The target is a HIRAN domain-containing protein from a Clostridiales bacterium.

Target sequence: MTKFKENSITATSIKKQRWDIVKELNKSQKRGCVLDVLELEGSYALDNSEEIFEKLTVCDRLTVCESNDAPNKEMLTVMTEEGKTVGFLPGSISILPRLLLNKGCGIYCYVEYIDFTNKLLTIVVSLYVNNY

Starting minibinder sequence: MSEEESLEEARERLLKRAEELKKAYEEYKKDRSEEKRKKALFALASFKNAVFAFLLLHPNEEDIAIEVIEELREIIEFLDKELEELRRRRQ

Predicted structure:
């Protein structure tokens, strides 16, 4: 990376600020870094949602994969390490994780918040990438 | 999709997500309800996803992504702060 010289050129300074934003986003993608924080889709509709609420704990690790469980082919499935589906990544969120999975990167989620108000399961996760 | 997405397709998705984020933010600013907050935070996640996908697929075109990010910088910073506060409260 070339050091920033004392600069009389305003355009160069503006590009450095923009690069800092992009680099901040990219730097958060180191091993174990947060990619996104989002609410899973479909958790409320799972047949075993009460069992999931009782067993799942904040900080639990979840895996991300393609599976036939997903409501459509654009979504990715989020499951426990035992293989129990707990929800889905929306299609608009699944594009990057799918690309990374195809490149051999591991994608996992970290449970941040669980709610079962009115027996409607809600799971909020932080999405992580390994080996990016 | 296994096929390489063209620059035009990736750019169009990025711009679409940027517009959606702007709209969701403006709706949240008018109505600070939990529903509008969730929509705005989802739009932010979708936008960031599109930015990273764009940079992964077309790394030589980062200036396009940088310009869009900078246009939305205040919105992104506001919503990132909202997300961080929500995470603290949920711990």

Every structure and outcome here is a computer prediction, and none has been confirmed by experiment.

If the binder takes lysine in place of Arg17, its complex with the target is predicted to form far less readily. The arginine, in the first helix, only grazes the target's Ser92, and the lysine variant cannot be placed reliably on the target. So light a contact does not explain the loss. The starting design remains the running best.

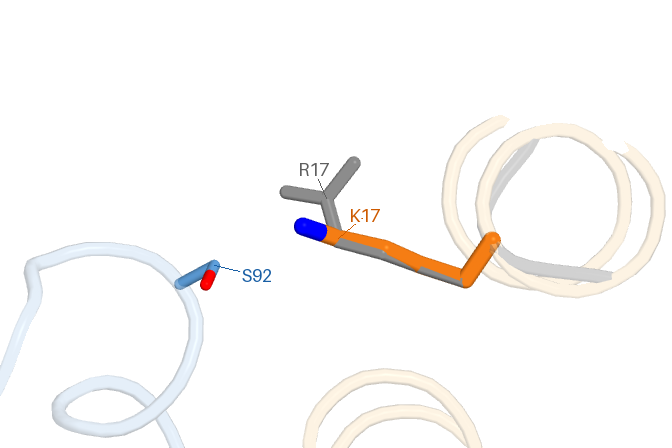
Lysine in place of Arg17 near the target's Ser92, laid onto the earlier pose, with the old side chain gray, the new one orange and target residues blue. Each close-up shows one of several predicted models, with close polar atoms joined by dashes; the discussion ignores those that don't recur across predictions.

The next variant, with serine in place of Arg73, is a large predicted regression from the running best. This third-helix arginine just brushes the target's Gln17, and without it no dependable arrangement of the complex emerges. Again the contacts offer little explanation, and the arginine stays.

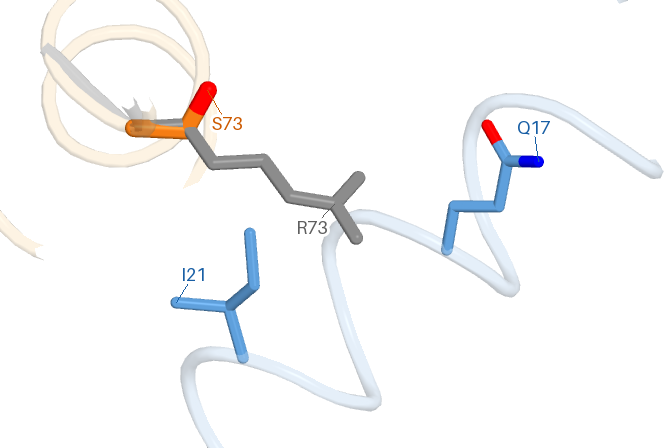
Serine in place of Arg73, laid onto the earlier pose, with the target's Gln17 and Ile21.

The binder bearing asparagine in place of Ala53 is expected to stick far worse than the running best. The alanine, in the second helix, lies at the edge of contact with the target's Ile95, Leu96 and Leu99. The variant's position is uncertain, but a larger, polar side chain plausibly crowds this hydrophobic patch and finds no hydrogen-bond partner there. The change is dropped.

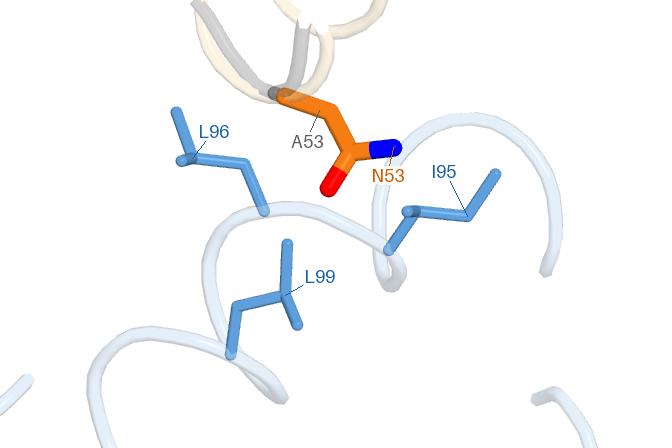
Asparagine in place of Ala53, laid onto the earlier pose, with the target's Ile95, Leu96 and Leu99.

Once aspartate is in place of Phe52, predicted affinity is much lower. The second-helix phenylalanine rests against the target's Leu25, Leu35 and Leu96, while the aspartate variant has no trustworthy docked position. Putting a short, charged group among these leucines probably costs both hydrophobic contact and the aspartate's favorable dealings with water. Phe52 is kept.

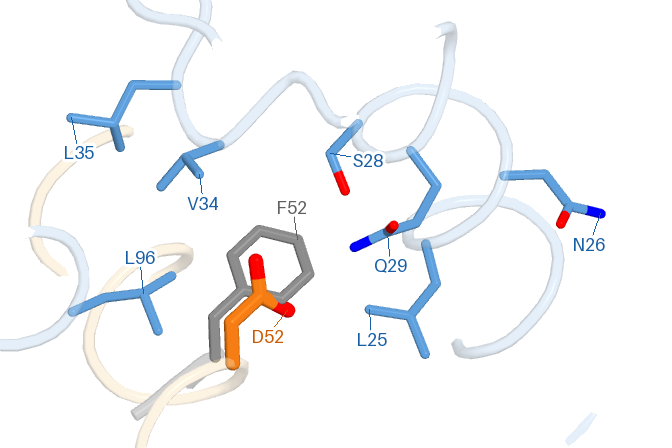
Aspartate in place of Phe52, with target residues including Leu25, Val34, Leu35 and Leu96.

The modelled affinity conferred by alanine in place of Leu56 trails that of the running best by a wide margin. Further along the second helix, this leucine leans on the target's Leu99 and Lys103. With alanine the complex is poorly defined, presumably because a methyl group is too short to cover that surface. The leucine remains.

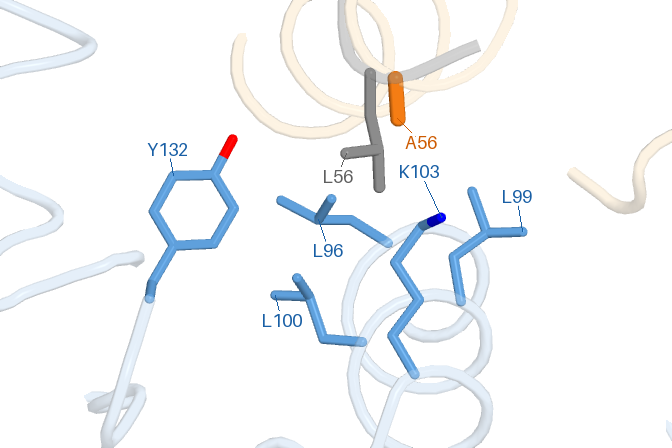
Alanine in place of Leu56, laid onto the earlier pose, with target residues including Leu99, Leu100 and Lys103.

If the binder takes asparagine in place of Asp80, the complex is predicted to form more readily. The third-helix aspartate has no lasting contact with the target, whereas asparagine hydrogen-bonds to the backbone of the target's Glu24 and lies against its Lys27. Elsewhere, the binder's Lys48 reaches the target's Leu35, and the binder's Arg87 gains a salt bridge to the target's Asp36. Shedding a negative charge may let this position approach the target more easily. This variant becomes the running best.

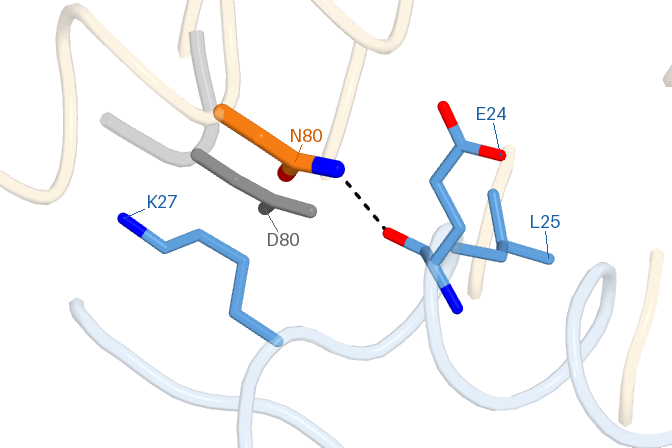
Asparagine in place of Asp80, with the target's Glu24, Leu25 and Lys27.

Phenylalanine in place of Leu56 brings essentially no predicted change from the running best. The leucine now touches the target's Leu99, Leu100 and Lys103; the ring keeps these and adds Leu96, while the binder's Glu4 forms a salt bridge with the target's Lys103. Taken with the alanine result, this suggests that the site needs hydrophobic bulk and that leucine supplies enough. The change is not adopted.

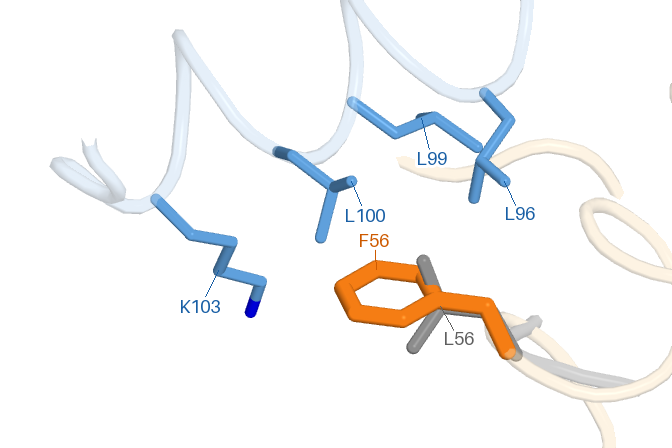
Phenylalanine in place of Leu56, with the target's Leu96, Leu99, Leu100 and Lys103.

The binder bearing glutamate in place of Ala53 and methionine in place of Ile66 is predicted to stick far worse than the running best. Ala53 skims the target's Ile95, Leu96 and Leu99, and Ile66, in the third helix, contacts the target's Ile21. The variant cannot be positioned with any certainty. A charge against the hydrophobic patch is a reasonable suspect, given the asparagine result at position 53, but methionine may contribute too. Neither change is kept.

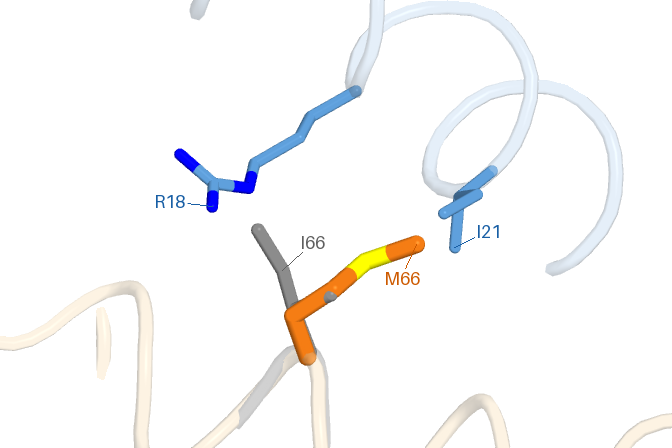
Methionine in place of Ile66, laid onto the earlier pose, with the target's Arg18 and Ile21.

Once phenylalanine is in place of Met1 and asparagine in place of Arg87, computed affinity is lower. The terminal methionine touches the target's Ile95 and Leu99, but phenylalanine makes no consistent contact. Arg87, in the third helix, forms salt bridges with the target's Asp36 and Glu112, whereas the short, neutral asparagine merely grazes its Val37. The binder's Lys48, Phe52 and Ile69 also lose hydrophobic contacts. The missing salt bridges are a likely cause, though the two changes cannot be separated, and both are discarded.

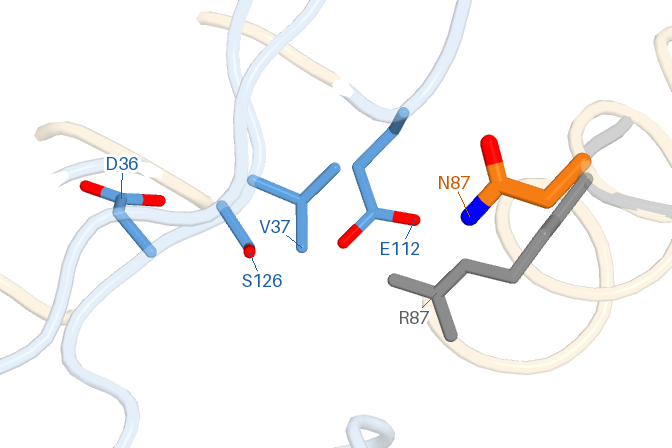
Asparagine in place of Arg87, with target residues including Asp36, Val37 and Glu112.

The predicted affinity conferred by alanine in place of Asn49 and glutamate in place of Asn60 far exceeds that of the running best. Asn49, in the second helix, touches the target's Leu35 and Ile93 and hydrogen-bonds to the backbone of its Leu96; alanine retains only the Ile93 contact. Position 60, in a loop, stays clear of the target with either residue, and the binder's Leu56 loses touch with the target's Lys103. Contacts alone do not account for the gain. A nonpolar, helix-favoring residue may suit position 49 better than a partly buried amide, but neither change is tested alone. Both pass into the new running best.

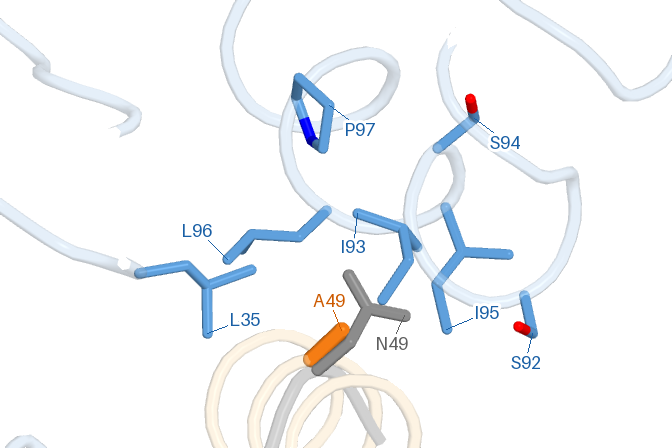
Alanine in place of Asn49, with target residues including Leu35, Ile93 and Leu96.

If the binder takes leucine in place of Asp63, the complex is expected to form about as readily. Neither side chain, near the start of the third helix, engages the target consistently, so the added hydrophobic surface apparently has nothing to cover. The aspartate stays.

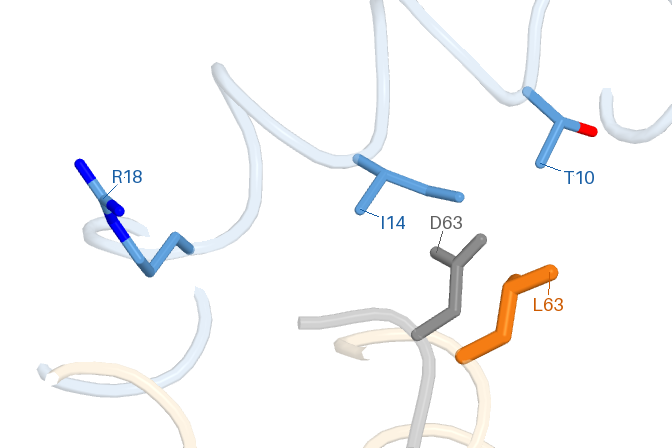
Leucine in place of Asp63, with the target's Thr10, Ile14 and Arg18.

Isoleucine in place of Leu57 leaves the prediction about level with the running best. Both isomers meet the target's Leu99 from the second helix, so branching seems to matter little here. The binder's Pro59 gains contact with the target's Arg18, while the binder's Lys48 loses a hydrogen bond to the backbone of the target's Leu25. Leucine is retained.

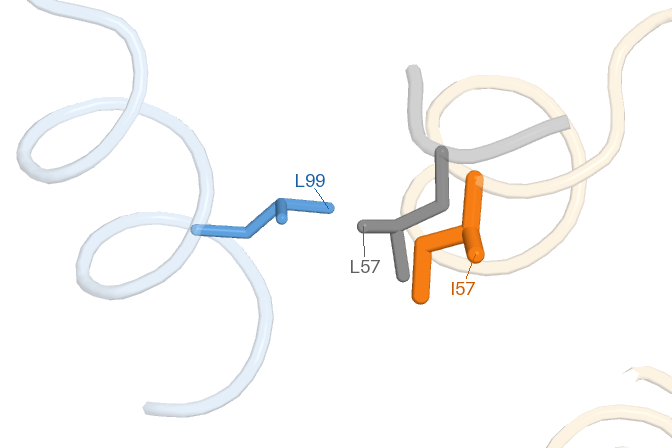
Isoleucine in place of Leu57, with the target's Leu99.

The binder bearing lysine in place of Glu3 and aspartate in place of Phe52 is modelled as sticking worse than the running best. Glu3, near the amino terminus, only brushes the target's Asn102, and lysine makes no regular contact. Phe52 now nestles among the target's Val22, Val34, Leu35 and Leu96, of which aspartate keeps just Leu96. The binder's Asn80 also leaves the target's Lys27, although the binder's Glu77 reaches the target's Glu24. Since aspartate at position 52 was harmful alone in the starting design, it is probably the main cause here. Both changes are dropped.

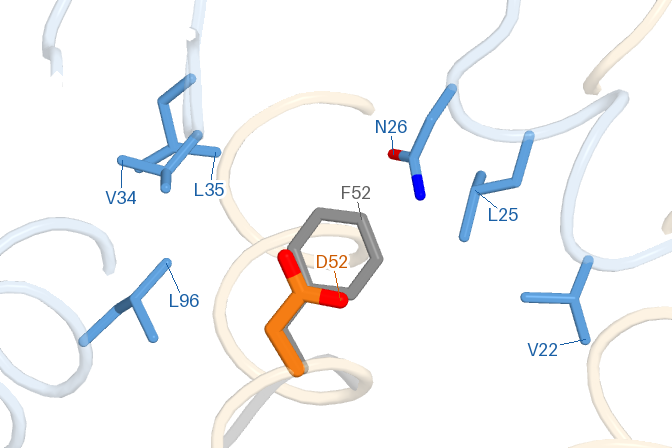
Aspartate in place of Phe52, with target residues including Val22, Val34, Leu35 and Leu96.

Once leucine is in place of Asn80, predicted affinity is roughly unchanged. In the running best, the asparagine lies against the target's Lys27 without its earlier hydrogen bond. Leucine contacts the target's Leu25 instead, and the binder's Lys48 gains a salt bridge with the target's Asp36. An amide is apparently not required, which fits the idea that losing the aspartate's charge was what helped. Asn80 remains.

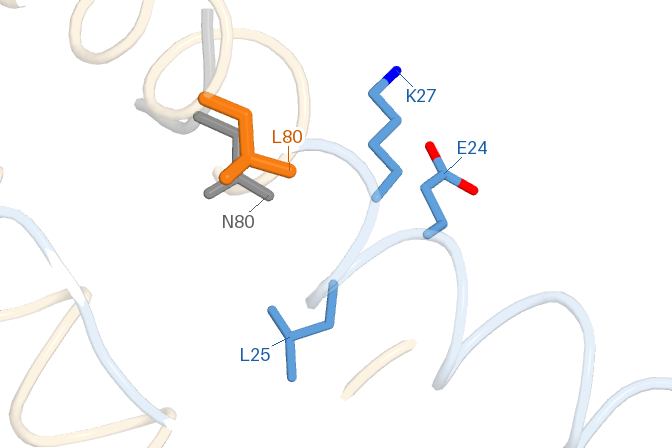
Leucine in place of Asn80, with the target's Glu24, Leu25 and Lys27.

The computed affinity conferred by glutamine in place of Leu83 roughly equals that of the running best. Both residues reach from the third helix to the target's Val37, and glutamine adds a hydrogen bond to its Asp36. The binder's Glu62 also pairs with the target's Arg18. The new polar contacts may only repay the cost of displacing water, and the change is not carried forward.

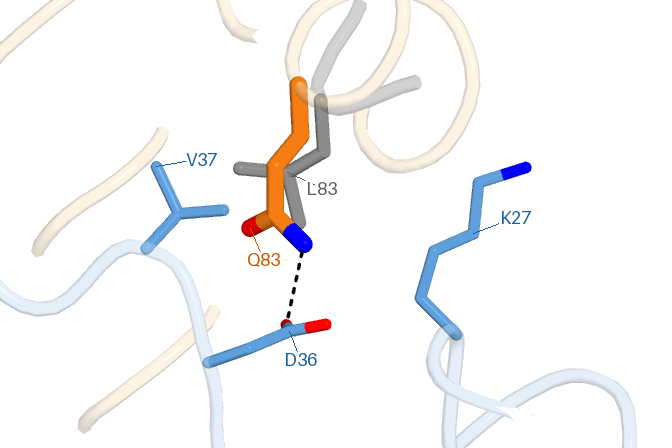
Glutamine in place of Leu83, with the target's Lys27, Asp36 and Val37.

If the binder takes tyrosine in place of Leu55 and serine in place of Asn80, the complex is predicted to form about as readily. The second-helix leucine has no stable target contact, while the longer tyrosine reaches the target's Arg18 and Ile21. Serine loosens the contact that asparagine makes with the target's Lys27. A gain and a loss may cancel, or both may be negligible. The running best stands.

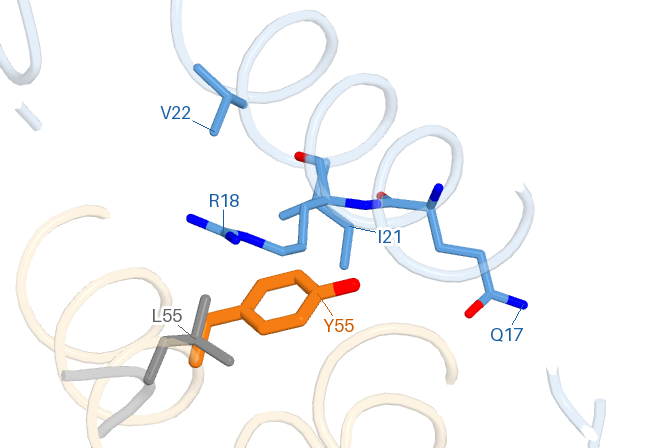
Tyrosine in place of Leu55, with the target's Gln17, Arg18, Ile21 and Val22.

The variant with aspartate in place of Ser2 and aspartate in place of Leu86 is a predicted regression from the running best. Position 2, in the amino-terminal tail, holds no contact either way. Leu86 lightly touches the target's Val37, and aspartate loses even that. The binder's Lys48 leaves the target's Leu35, while the binder's Pro59 meets the target's Arg18. These small shifts explain little; aspartate at position 86 might weaken the third helix or be repelled by the target's acidic residues. Neither change is kept.

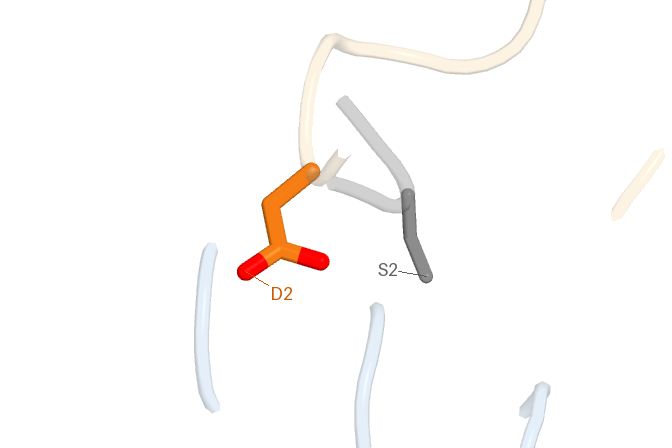
Aspartate in place of Ser2, with the old binder laid onto the new pose and no target residue close enough to draw.

The binder bearing valine in place of Ala49 and serine in place of Ala53 is expected to stick about as well as the running best. Valine extends the alanine's contact with the target's Ile93 to Ile95 and Leu96, while serine, like Ala53, only skims the target's Ile95, Leu96 and Leu99. The binder's Phe42, Ala45 and Lys48 gain contacts, but its Leu56 loses the target's Leu99. The tolerance of serine suggests that small size matters more at position 53 than strict hydrophobicity. The pair is not adopted.

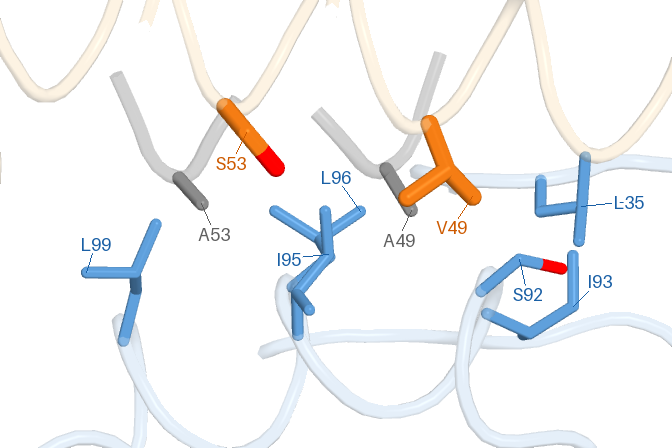
Valine in place of Ala49 and serine in place of Ala53, with target residues including Ile93, Ile95, Leu96 and Leu99.

The best design overall carries alanine in place of Asn49, glutamate in place of Asn60 and asparagine in place of Asp80. It is predicted to bind far better than the starting design, through an interface modelled with confidence.

Final sequence: MSEEESLEEARERLLKRAEELKKAYEEYKKDRSEEKRKKALFALASFKAAVFAFLLLHPEEEDIAIEVIEELREIIEFLNKELEELRRRRQ

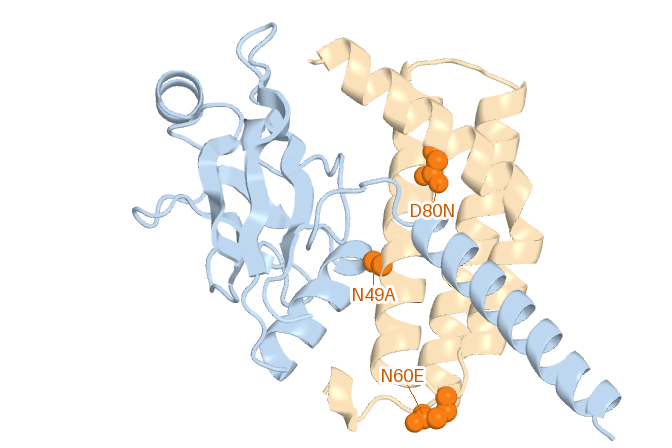
The whole final complex, with the target pale blue, the binder pale orange and the side chains that differ from the start as orange spheres.

For this target, the predictions favor a binder whose second helix presents a hydrophobic face with large and small side chains in the proper places. The binder's Phe52 covers the target's Val22, Val34, Leu35 and Leu96. Binder position 56 needs bulk, leucine or phenylalanine, against the target's Leu99 and Leu100, and position 57 accepts leucine or isoleucine. Between these larger residues, binder position 53 favors a small one. Alanine or valine suits binder position 49 beside the target's Ile93, although the gain from alanine comes together with glutamate at position 60.

On the binder's third helix, the predictions favor an uncharged residue at position 80, near the target's Glu24 and Lys27, and probably arginine at position 87 to pair with the target's Asp36 and Glu112. The binder's Arg17 and Arg73 are worth keeping even though their contacts do not show why. The changes to avoid are aspartate at binder position 52 or 80, a larger polar residue at 53, and shortening 56 to alanine. Extra contacts at binder positions 55, 56 or 83 bring no clear predicted benefit in the variants tried.